User: The target is an AB hydrolase-1 domain-containing protein from Acidimicrobiales.

Target sequence: MHEERIENGGVPARLYRPEGATGLLLLGHGGGYSKDGTRFVRLCRRYAEATGLAVACIDAIAHGERKAKDAVPGSLPRQWHSTNSPQMVRDWQTTAHALHEIGAPVAYVGFSMGALFGFPTVAAMPSIRAAVFVVSGYPDGGGIDDEPLNDLLTDSASHLQHASVLMLNTTNDHIFPVPGVHRLFHAIHAAGKQLTFWEGEHNDWSDEMITTSESFITNRAADAQP

Starting minibinder sequence: DTKKYYKEEFVDFIFQLNELEDELDDSDKSTTPELRKMLKELKKSLRKFKKAVNAAGSGFSGPDNSDFDKQIESAEKRIKEIRSLLKK

In silico complex, binder last:
């Protein structure tokens, strides 16, 4: 497996290339994380090995190498997700375009914040055939105060017809309570959609959850052939 | 309203905890002044979150209160593990 840091259009990314990879999996990290932390480095390696796809993980706005020098740790402005979603979509498009020699982006996996940015990203990238959104939903009652985000998620969810969608959520998630997860799932217009709940809290991403997502991607992104 | 406040504090706290864990896992296990400062801010944030939950609970009842007790216990366990790693 070849691994390297790349940067295109000011977007730092980490690339994971299995031998013979002919397609891209875009992997969005959660809030507070980065492309270089152990948790997402391990996840990226795992997805690359399991799917055979090249995996790219970018630093989200204000994360990793994109942190301001004097940024207040662990605090983001109100409406941060909705405000930054258009730029995050462009960042993913820039990164995927720079990697076009490997192949088209055929899969997206996003965790928490990365799932919220994933909805508009997948909607804007019709080559993506398999999308996995881990621990997301309408954040009703969960502490993300971003009303425009609900409209953004609804609009994005209605434009996923080119993809099969898997939502993986946990039962005791105080950031994305179960009712909002079901409401977002029902708003999805996709080629196919599945929602599964796993015991745990927001950050409890079990091996079984990840294995389920790997199988989902492999079964659908491997069919990216005409 | 006070009930909104504790949930926003929880999101900020989880973000801070994720950030500290991300920084630890990226390096060897050497303690740095910056990591110690982040841990100190995280402990302060947890106390602020506990105060917000208590203030919200004074006029609030429902199943979510017991779930936040579990979240606090889980966070304290994660902080204890981080403290152990930083001492090494």
């Amino acid at each position: 497996m070849h691994e390297e840091r790349i940067e295109n259009g000011g977007v730092p990314a980490r690339l994971y290339r299995p031998e013979g990879a002919t397609g891209l999996l875009l992997l969005g990290h959660g809030g507070g994380y980065s492309k270089d932390g152990t948790r997402f480095v391990r996840l990226c390696r795992r997805y690359a090995e399991a799917t055979g796809l090249a995996v790219a993980c970018i630093d989200a706005i204000a994360h990793g190498e994109r942190k301001a020098k004097d940024a207040v740790p662990g605090s983001l402005p109100r409406q941060w997700h909705s405000t930054n979603s258009p730029q995050m979509v462009r960042d993913w498009q820039t990164t995927a375009h720079a990697l076009h020699e490997i192949g088209a982006p055929v899969a997206y996996v996003g965790f928490s914040m990365g799932a919220l940015f994933g909805f508009p990203t997948v909607a804007a990238m019709p080559s993506i055939r398999a999308a996995v959104f881990v621990v997301s939903g309408y954040p009703d009652g969960g502490g993300i105060d971003d009303e425009p985000l609900n409209d953004l998620l609804t609009d994005s969810a209605s434009h996923l017809q080119h993809a099969s969608v898997l939502m993986l959520n946990t039962t005791n998630d105080h950031i994305f309570p179960v009712p909002g997860v079901h409401r977002l799932f029902h708003a999805i217009h996709a080629a196919g959609k599945q929602l599964t709940f796993w015991e745990g809290e927001h950050n409890d991403w079990s091996d079984e959850m990840i294995t389920t997502s790997e199988s989902f991607i492999t079964n659908r992104a491997a069919d990216a052939q005409p | 309203d006070t009930k909104k406040y504790y949930k926003e504090e929880f999101v900020d706290f989880i973000f801070q905890l994720n950030e500290l864990e991300d920084e630890l896992d990226d390096s060897d296990k050497s303690t740095t002044p910056e990591l110690r400062k982040m841990l100190k801010e995280l402990k302060k944030s947890l106390r602020k979150f506990k105060k917000a939950v208590n203030a919200a609970g004074s006029g609030f009842s429902g199943p979510d209160n017991s779930d936040f007790d579990k979240q606090i216990e889980s966070a304290e366990k994660r902080i204890k593990e981080i403290r152990s790693l930083l001492k090494k």

What is the site like?

Advisor: It consists mostly of glycine-rich target loops, around Y33, G74, G143 and H174. The binder meets them with its first and third helices. All structures and binding effects here are computed, with none measured in an assay.

User: The first round changes the binder's E to Q at position 8 and Q to P at position 16. Does that raise, lower or preserve predicted binding?

Advisor: It lowers it sharply. Position 8 loses its salt bridge with target R78, and position 16 its hydrogen bond to the target's P73 backbone. Proline may also distort the first helix. Neither substitution is kept.

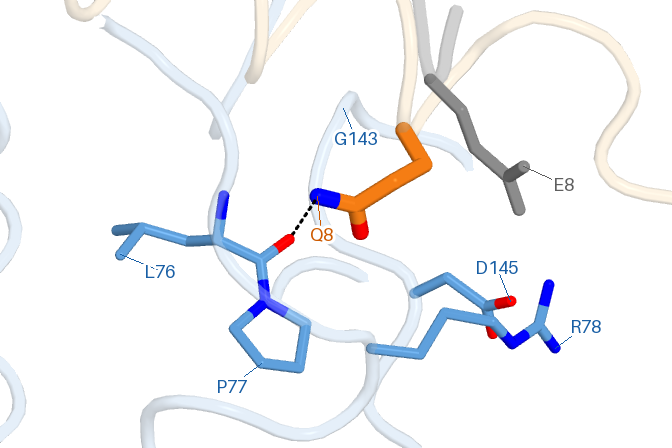
E to Q at position 8 near target R78 and D145, with the old side chain gray, the new one orange and target residues blue. Here and below, any dashes link polar atoms that lie close in one sampled model; some don't hold up in repeat predictions, and the text doesn't count them.

User: Are N to L at position 18 and D to H at position 26 expected to enhance or reduce affinity?

Advisor: They are expected to reduce it. Leucine still rests against target G32 and Y33, but cannot make asparagine's hydrogen bonds to Y33, N203 and the G31 backbone. That loss probably outweighs the loop histidine's new contacts with target D36 and G37.

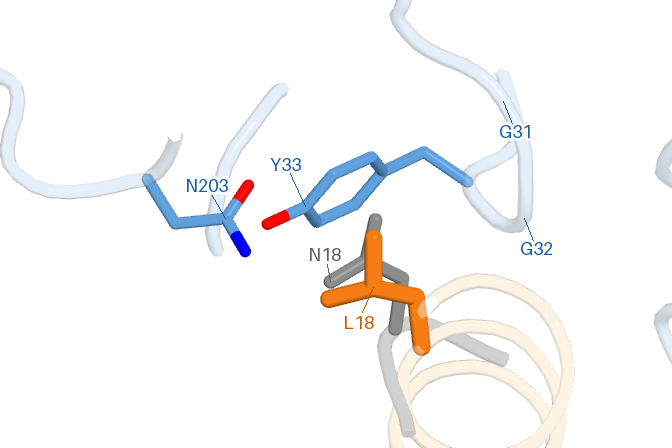
N to L at position 18, with target G31, G32, Y33 and N203.

User: Do E to D at position 8 and N to E at position 18 disrupt association?

Advisor: Yes, severely, in the prediction. No reliable binding arrangement emerges, so the new contacts are unknown. Aspartate may be too short to reach target R78, while glutamate brings extra length and charge to the binder's N18 position.

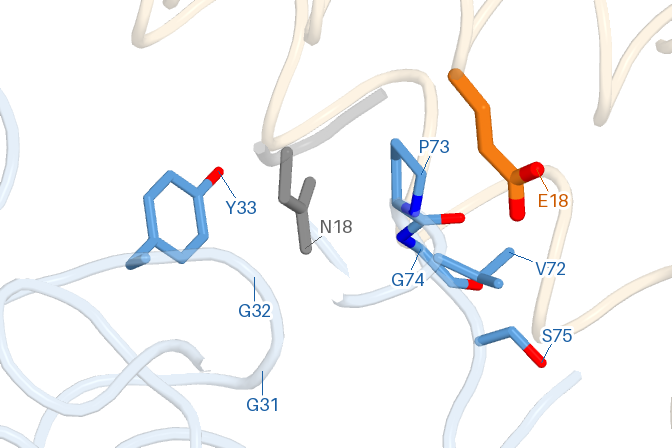
N to E at position 18, overlaid on the earlier pose near target G31, G32 and Y33.

User: Consider E to L at position 19 and D to K at position 25. What happens to predicted binding?

Advisor: It falls steeply, and the binder's placement becomes uncertain. Leucine cannot reproduce the glutamate's salt bridge with target K67 or its hydrogen bond to the G74 backbone. Binder D25 only grazes target T38, though reversing its charge could also matter.

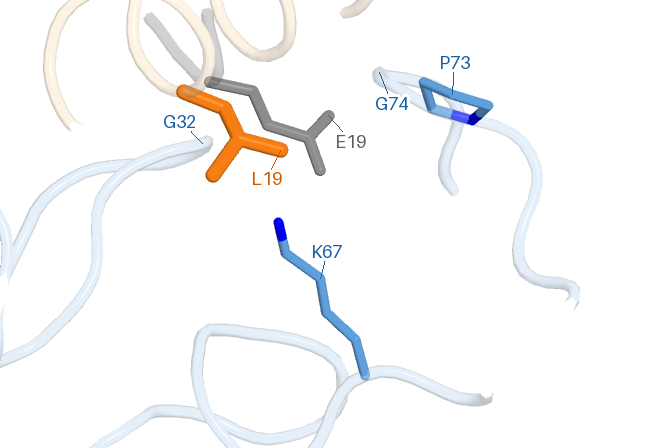
E to L at position 19, overlaid on the earlier pose near target K67 and G74.

User: Should F to S at position 15 and N to Q at position 18 enhance or reduce affinity?

Advisor: A large reduction is expected, with no dependable pose. Serine probably leaves a gap where phenylalanine meets target G31, G74 and L76. Glutamine retains the amide, but its length may misplace the hydrogen bonds.

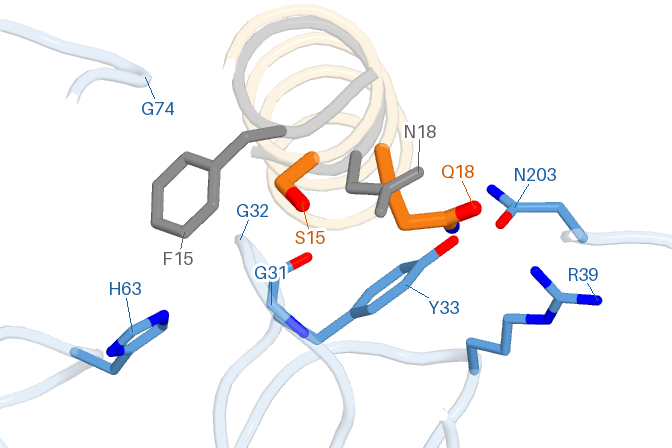
F to S at position 15 and N to Q at position 18, overlaid on the earlier pose near target G31, Y33 and G74.

User: Is association disrupted by N to R at position 18 and E to D at position 21?

Advisor: Yes, it is predicted to suffer greatly, with no clear docking. Binder E21 only brushes target Y33, so the likelier cause is a long, charged arginine where asparagine bonds to the target backbone.

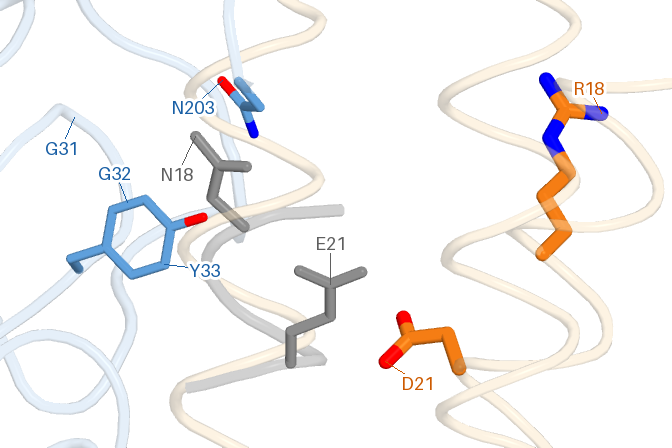
N to R at position 18 and E to D at position 21, overlaid on the earlier pose near target Y33 and N203.

User: Do D to H at position 12 and N to Y at position 18 raise, lower or preserve binding?

Advisor: Predicted binding drops a long way, and the geometry is unresolved. Binder D12 has only marginal contact with target G74 and S75. Tyrosine can hydrogen-bond, but its ring may crowd the target's G31 to Y33 loop.

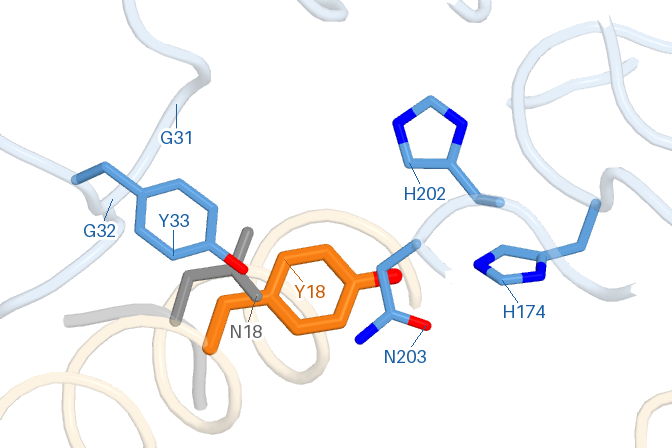
N to Y at position 18, with target G31, Y33, H174 and N203.

User: Are D to K at position 22 and D to E at position 64 likely to enhance or reduce affinity?

Advisor: They are expected to reduce it greatly, leaving no trustworthy pose. Binder D22 hydrogen-bonds to both the side chain and backbone of target S34, and lysine cannot accept such bonds. Position 64 starts without steady target contact, so it seems less responsible.

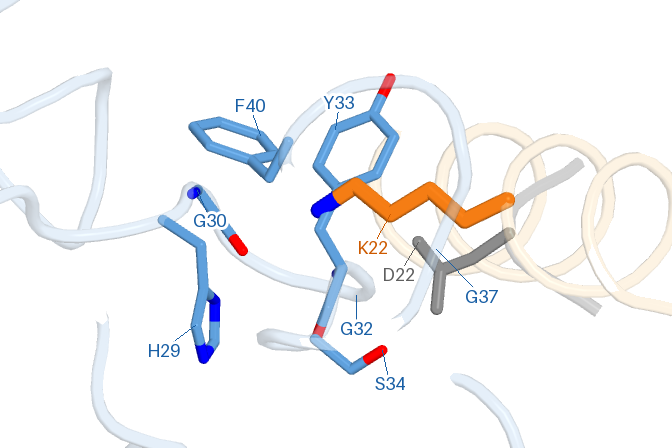
D to K at position 22, overlaid on the earlier pose near target Y33 and S34.

User: Do N to W at position 18 and D to N at position 22 disrupt association?

Advisor: Yes, heavy disruption is predicted, without a settled pose. Tryptophan may be too bulky beside target G31, and removing the charge at position 22 may weaken the bonds to target S34. The starting binder remains the best design so far.

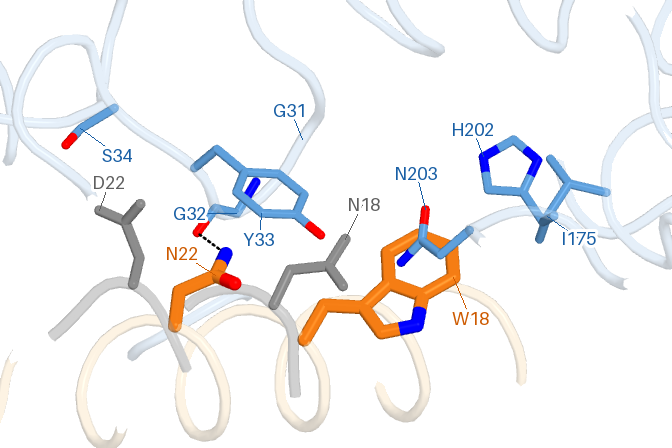
N to W at position 18 and D to N at position 22, with target G31, Y33 and S34.

User: Consider I to T at position 14 and E to Q at position 41. Which way does predicted binding move?

Advisor: It rises. Threonine keeps isoleucine's contact with target I175 and adds a hydrogen bond to H174, a plausible source of the gain. Position 41, on the second helix, has no steady target contact before or after, though its share cannot be separated. Both substitutions carry forward.

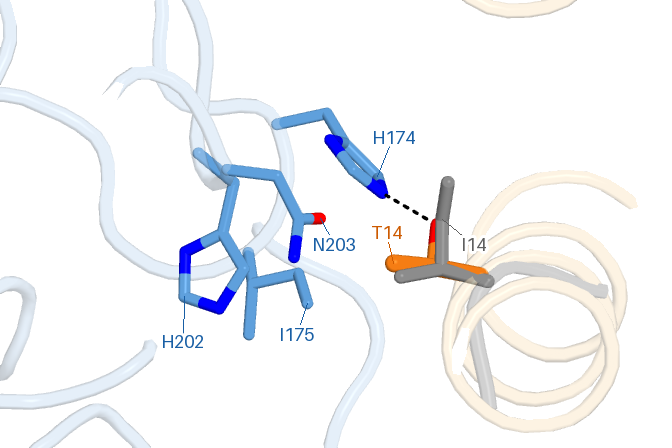
I to T at position 14, with target H174 and I175.

User: Are F to R at position 10 and F to I at position 15 expected to be enhancing or reducing?

Advisor: Reducing, against the best design so far. Arginine only skims target H174, where phenylalanine sits snugly. Isoleucine keeps target G74 and L76 but loses G31, perhaps because it branches close to the backbone. Binder E19 also loses its salt bridge with target K67.

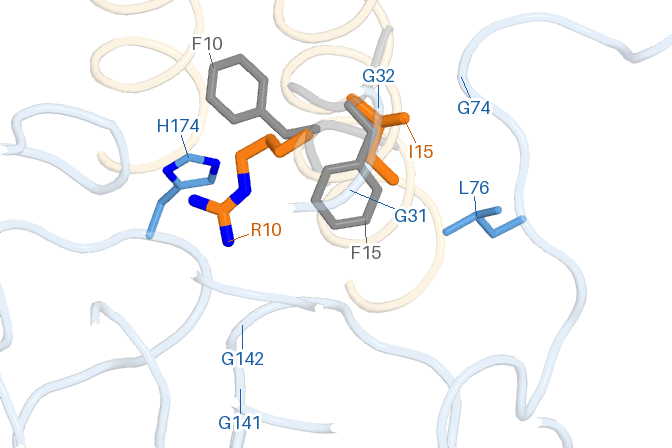
F to R at position 10 and F to I at position 15, with target G31, L76 and H174.

User: Do E to N at position 19 and D to R at position 25 disrupt association?

Advisor: Yes, the modelled association weakens and the binder shifts. Asparagine hydrogen-bonds to the target's G32 backbone but gives up the links to K67 and G74, suggesting that glutamate's reach and charge matter. The arginine finds no steady partner.

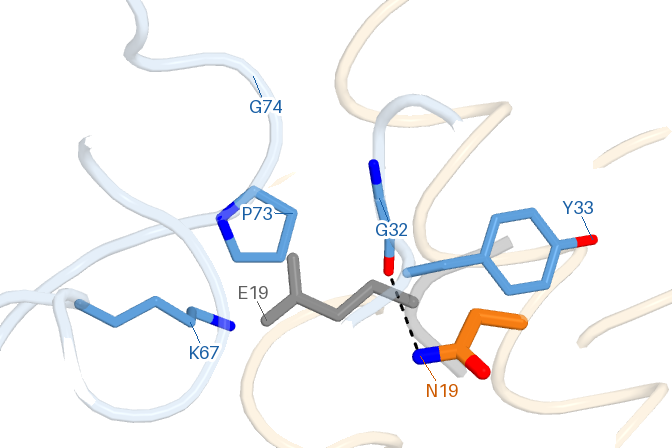
E to N at position 19, with target G32, K67 and G74.

User: Do F to L at position 15 and K to S at position 70 raise, lower or preserve binding?

Advisor: They raise predicted binding, and both are kept. Leucine retains phenylalanine's contacts with target G31, G74 and L76, so a ring seems unnecessary. Position 70, on the third helix, only grazes the target either way. These contacts do not explain the gain.

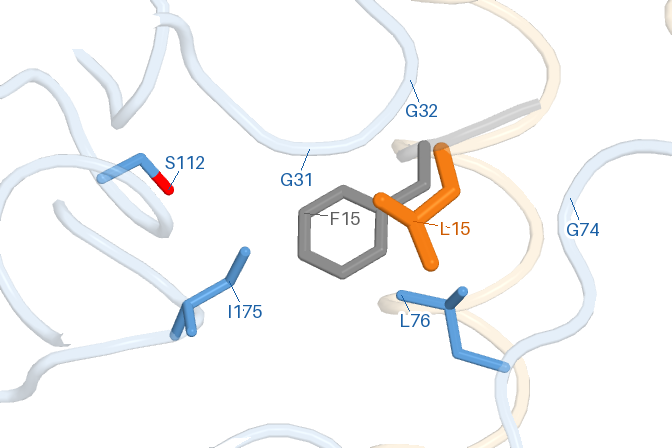
F to L at position 15, with target G31, G74 and L76.

User: Should V to T at position 11 and R to K at position 78 enhance or reduce affinity?

Advisor: A reduction is expected. Threonine keeps valine's contacts with target G143 and I175 and adds a hydrogen bond to the G143 backbone. However, binder R78 hydrogen-bonds to target N203, whereas lysine makes no lasting contact. Binder E21 also loses a salt bridge with target R39. Those losses may dominate.

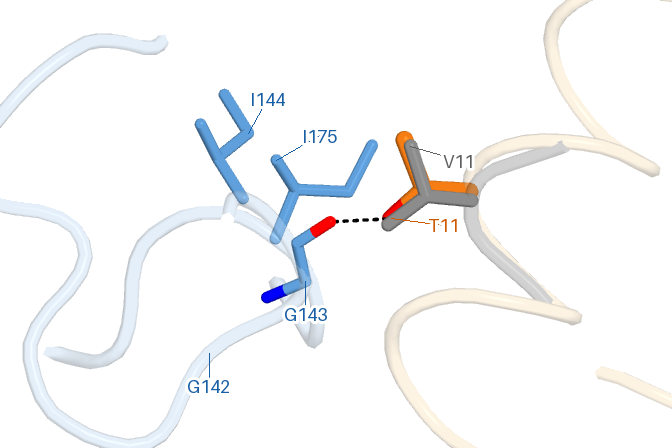
V to T at position 11, with target G143 and I175.

User: Do E to Q at position 23 and P to S at position 63 disrupt association?

Advisor: No, they are predicted to promote it, and both stay. Position 23 loses its salt bridge with target K67, and position 63 has no steady target contact in either form, so the benefit may be indirect. Hydrogen bonds appear from the binder's L24 backbone to target T38 and from binder S70 to target H174, while binder T14 loses its own bond to H174.

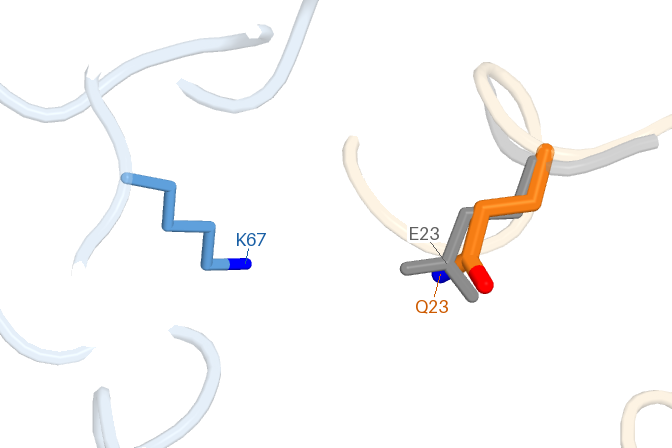
E to Q at position 23, with target K67.

User: Which design is best overall?

Advisor: The one combining T14, L15, Q23, Q41, S63 and S70. Its predicted binding is far better than the starting binder's, and its interface is modelled with confidence.

Final sequence: DTKKYYKEEFVDFTLQLNELEDQLDDSDKSTTPELRKMLKQLKKSLRKFKKAVNAAGSGFSGSDNSDFDSQIESAEKRIKEIRSLLKK

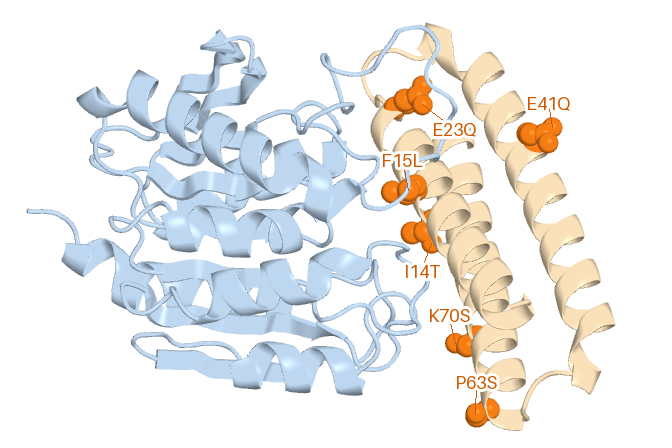
The final complex, with the target pale blue, the binder pale orange and side chains that differ from the start as orange spheres.

User: What does this target want from a binder?

Advisor: The predictions favor a polar center on the binder's first helix: asparagine at 18 for target G31, Y33 and N203, glutamate at 19 for target K67 and G74, and aspartate at 22 for target S34. Beside it, they favor compact side chains, with valine at 11 and threonine at 14 against target I175, and leucine at 15 against target L76. On the third helix, binder S70 and R78 supply hydrogen bonds to target H174 and N203.

They disfavor replacing binder N18, E19 or D22, and argue against serine or isoleucine at 15, proline at 16 and lysine at 78. Since every round pairs its substitutions, each single-position preference remains an inference.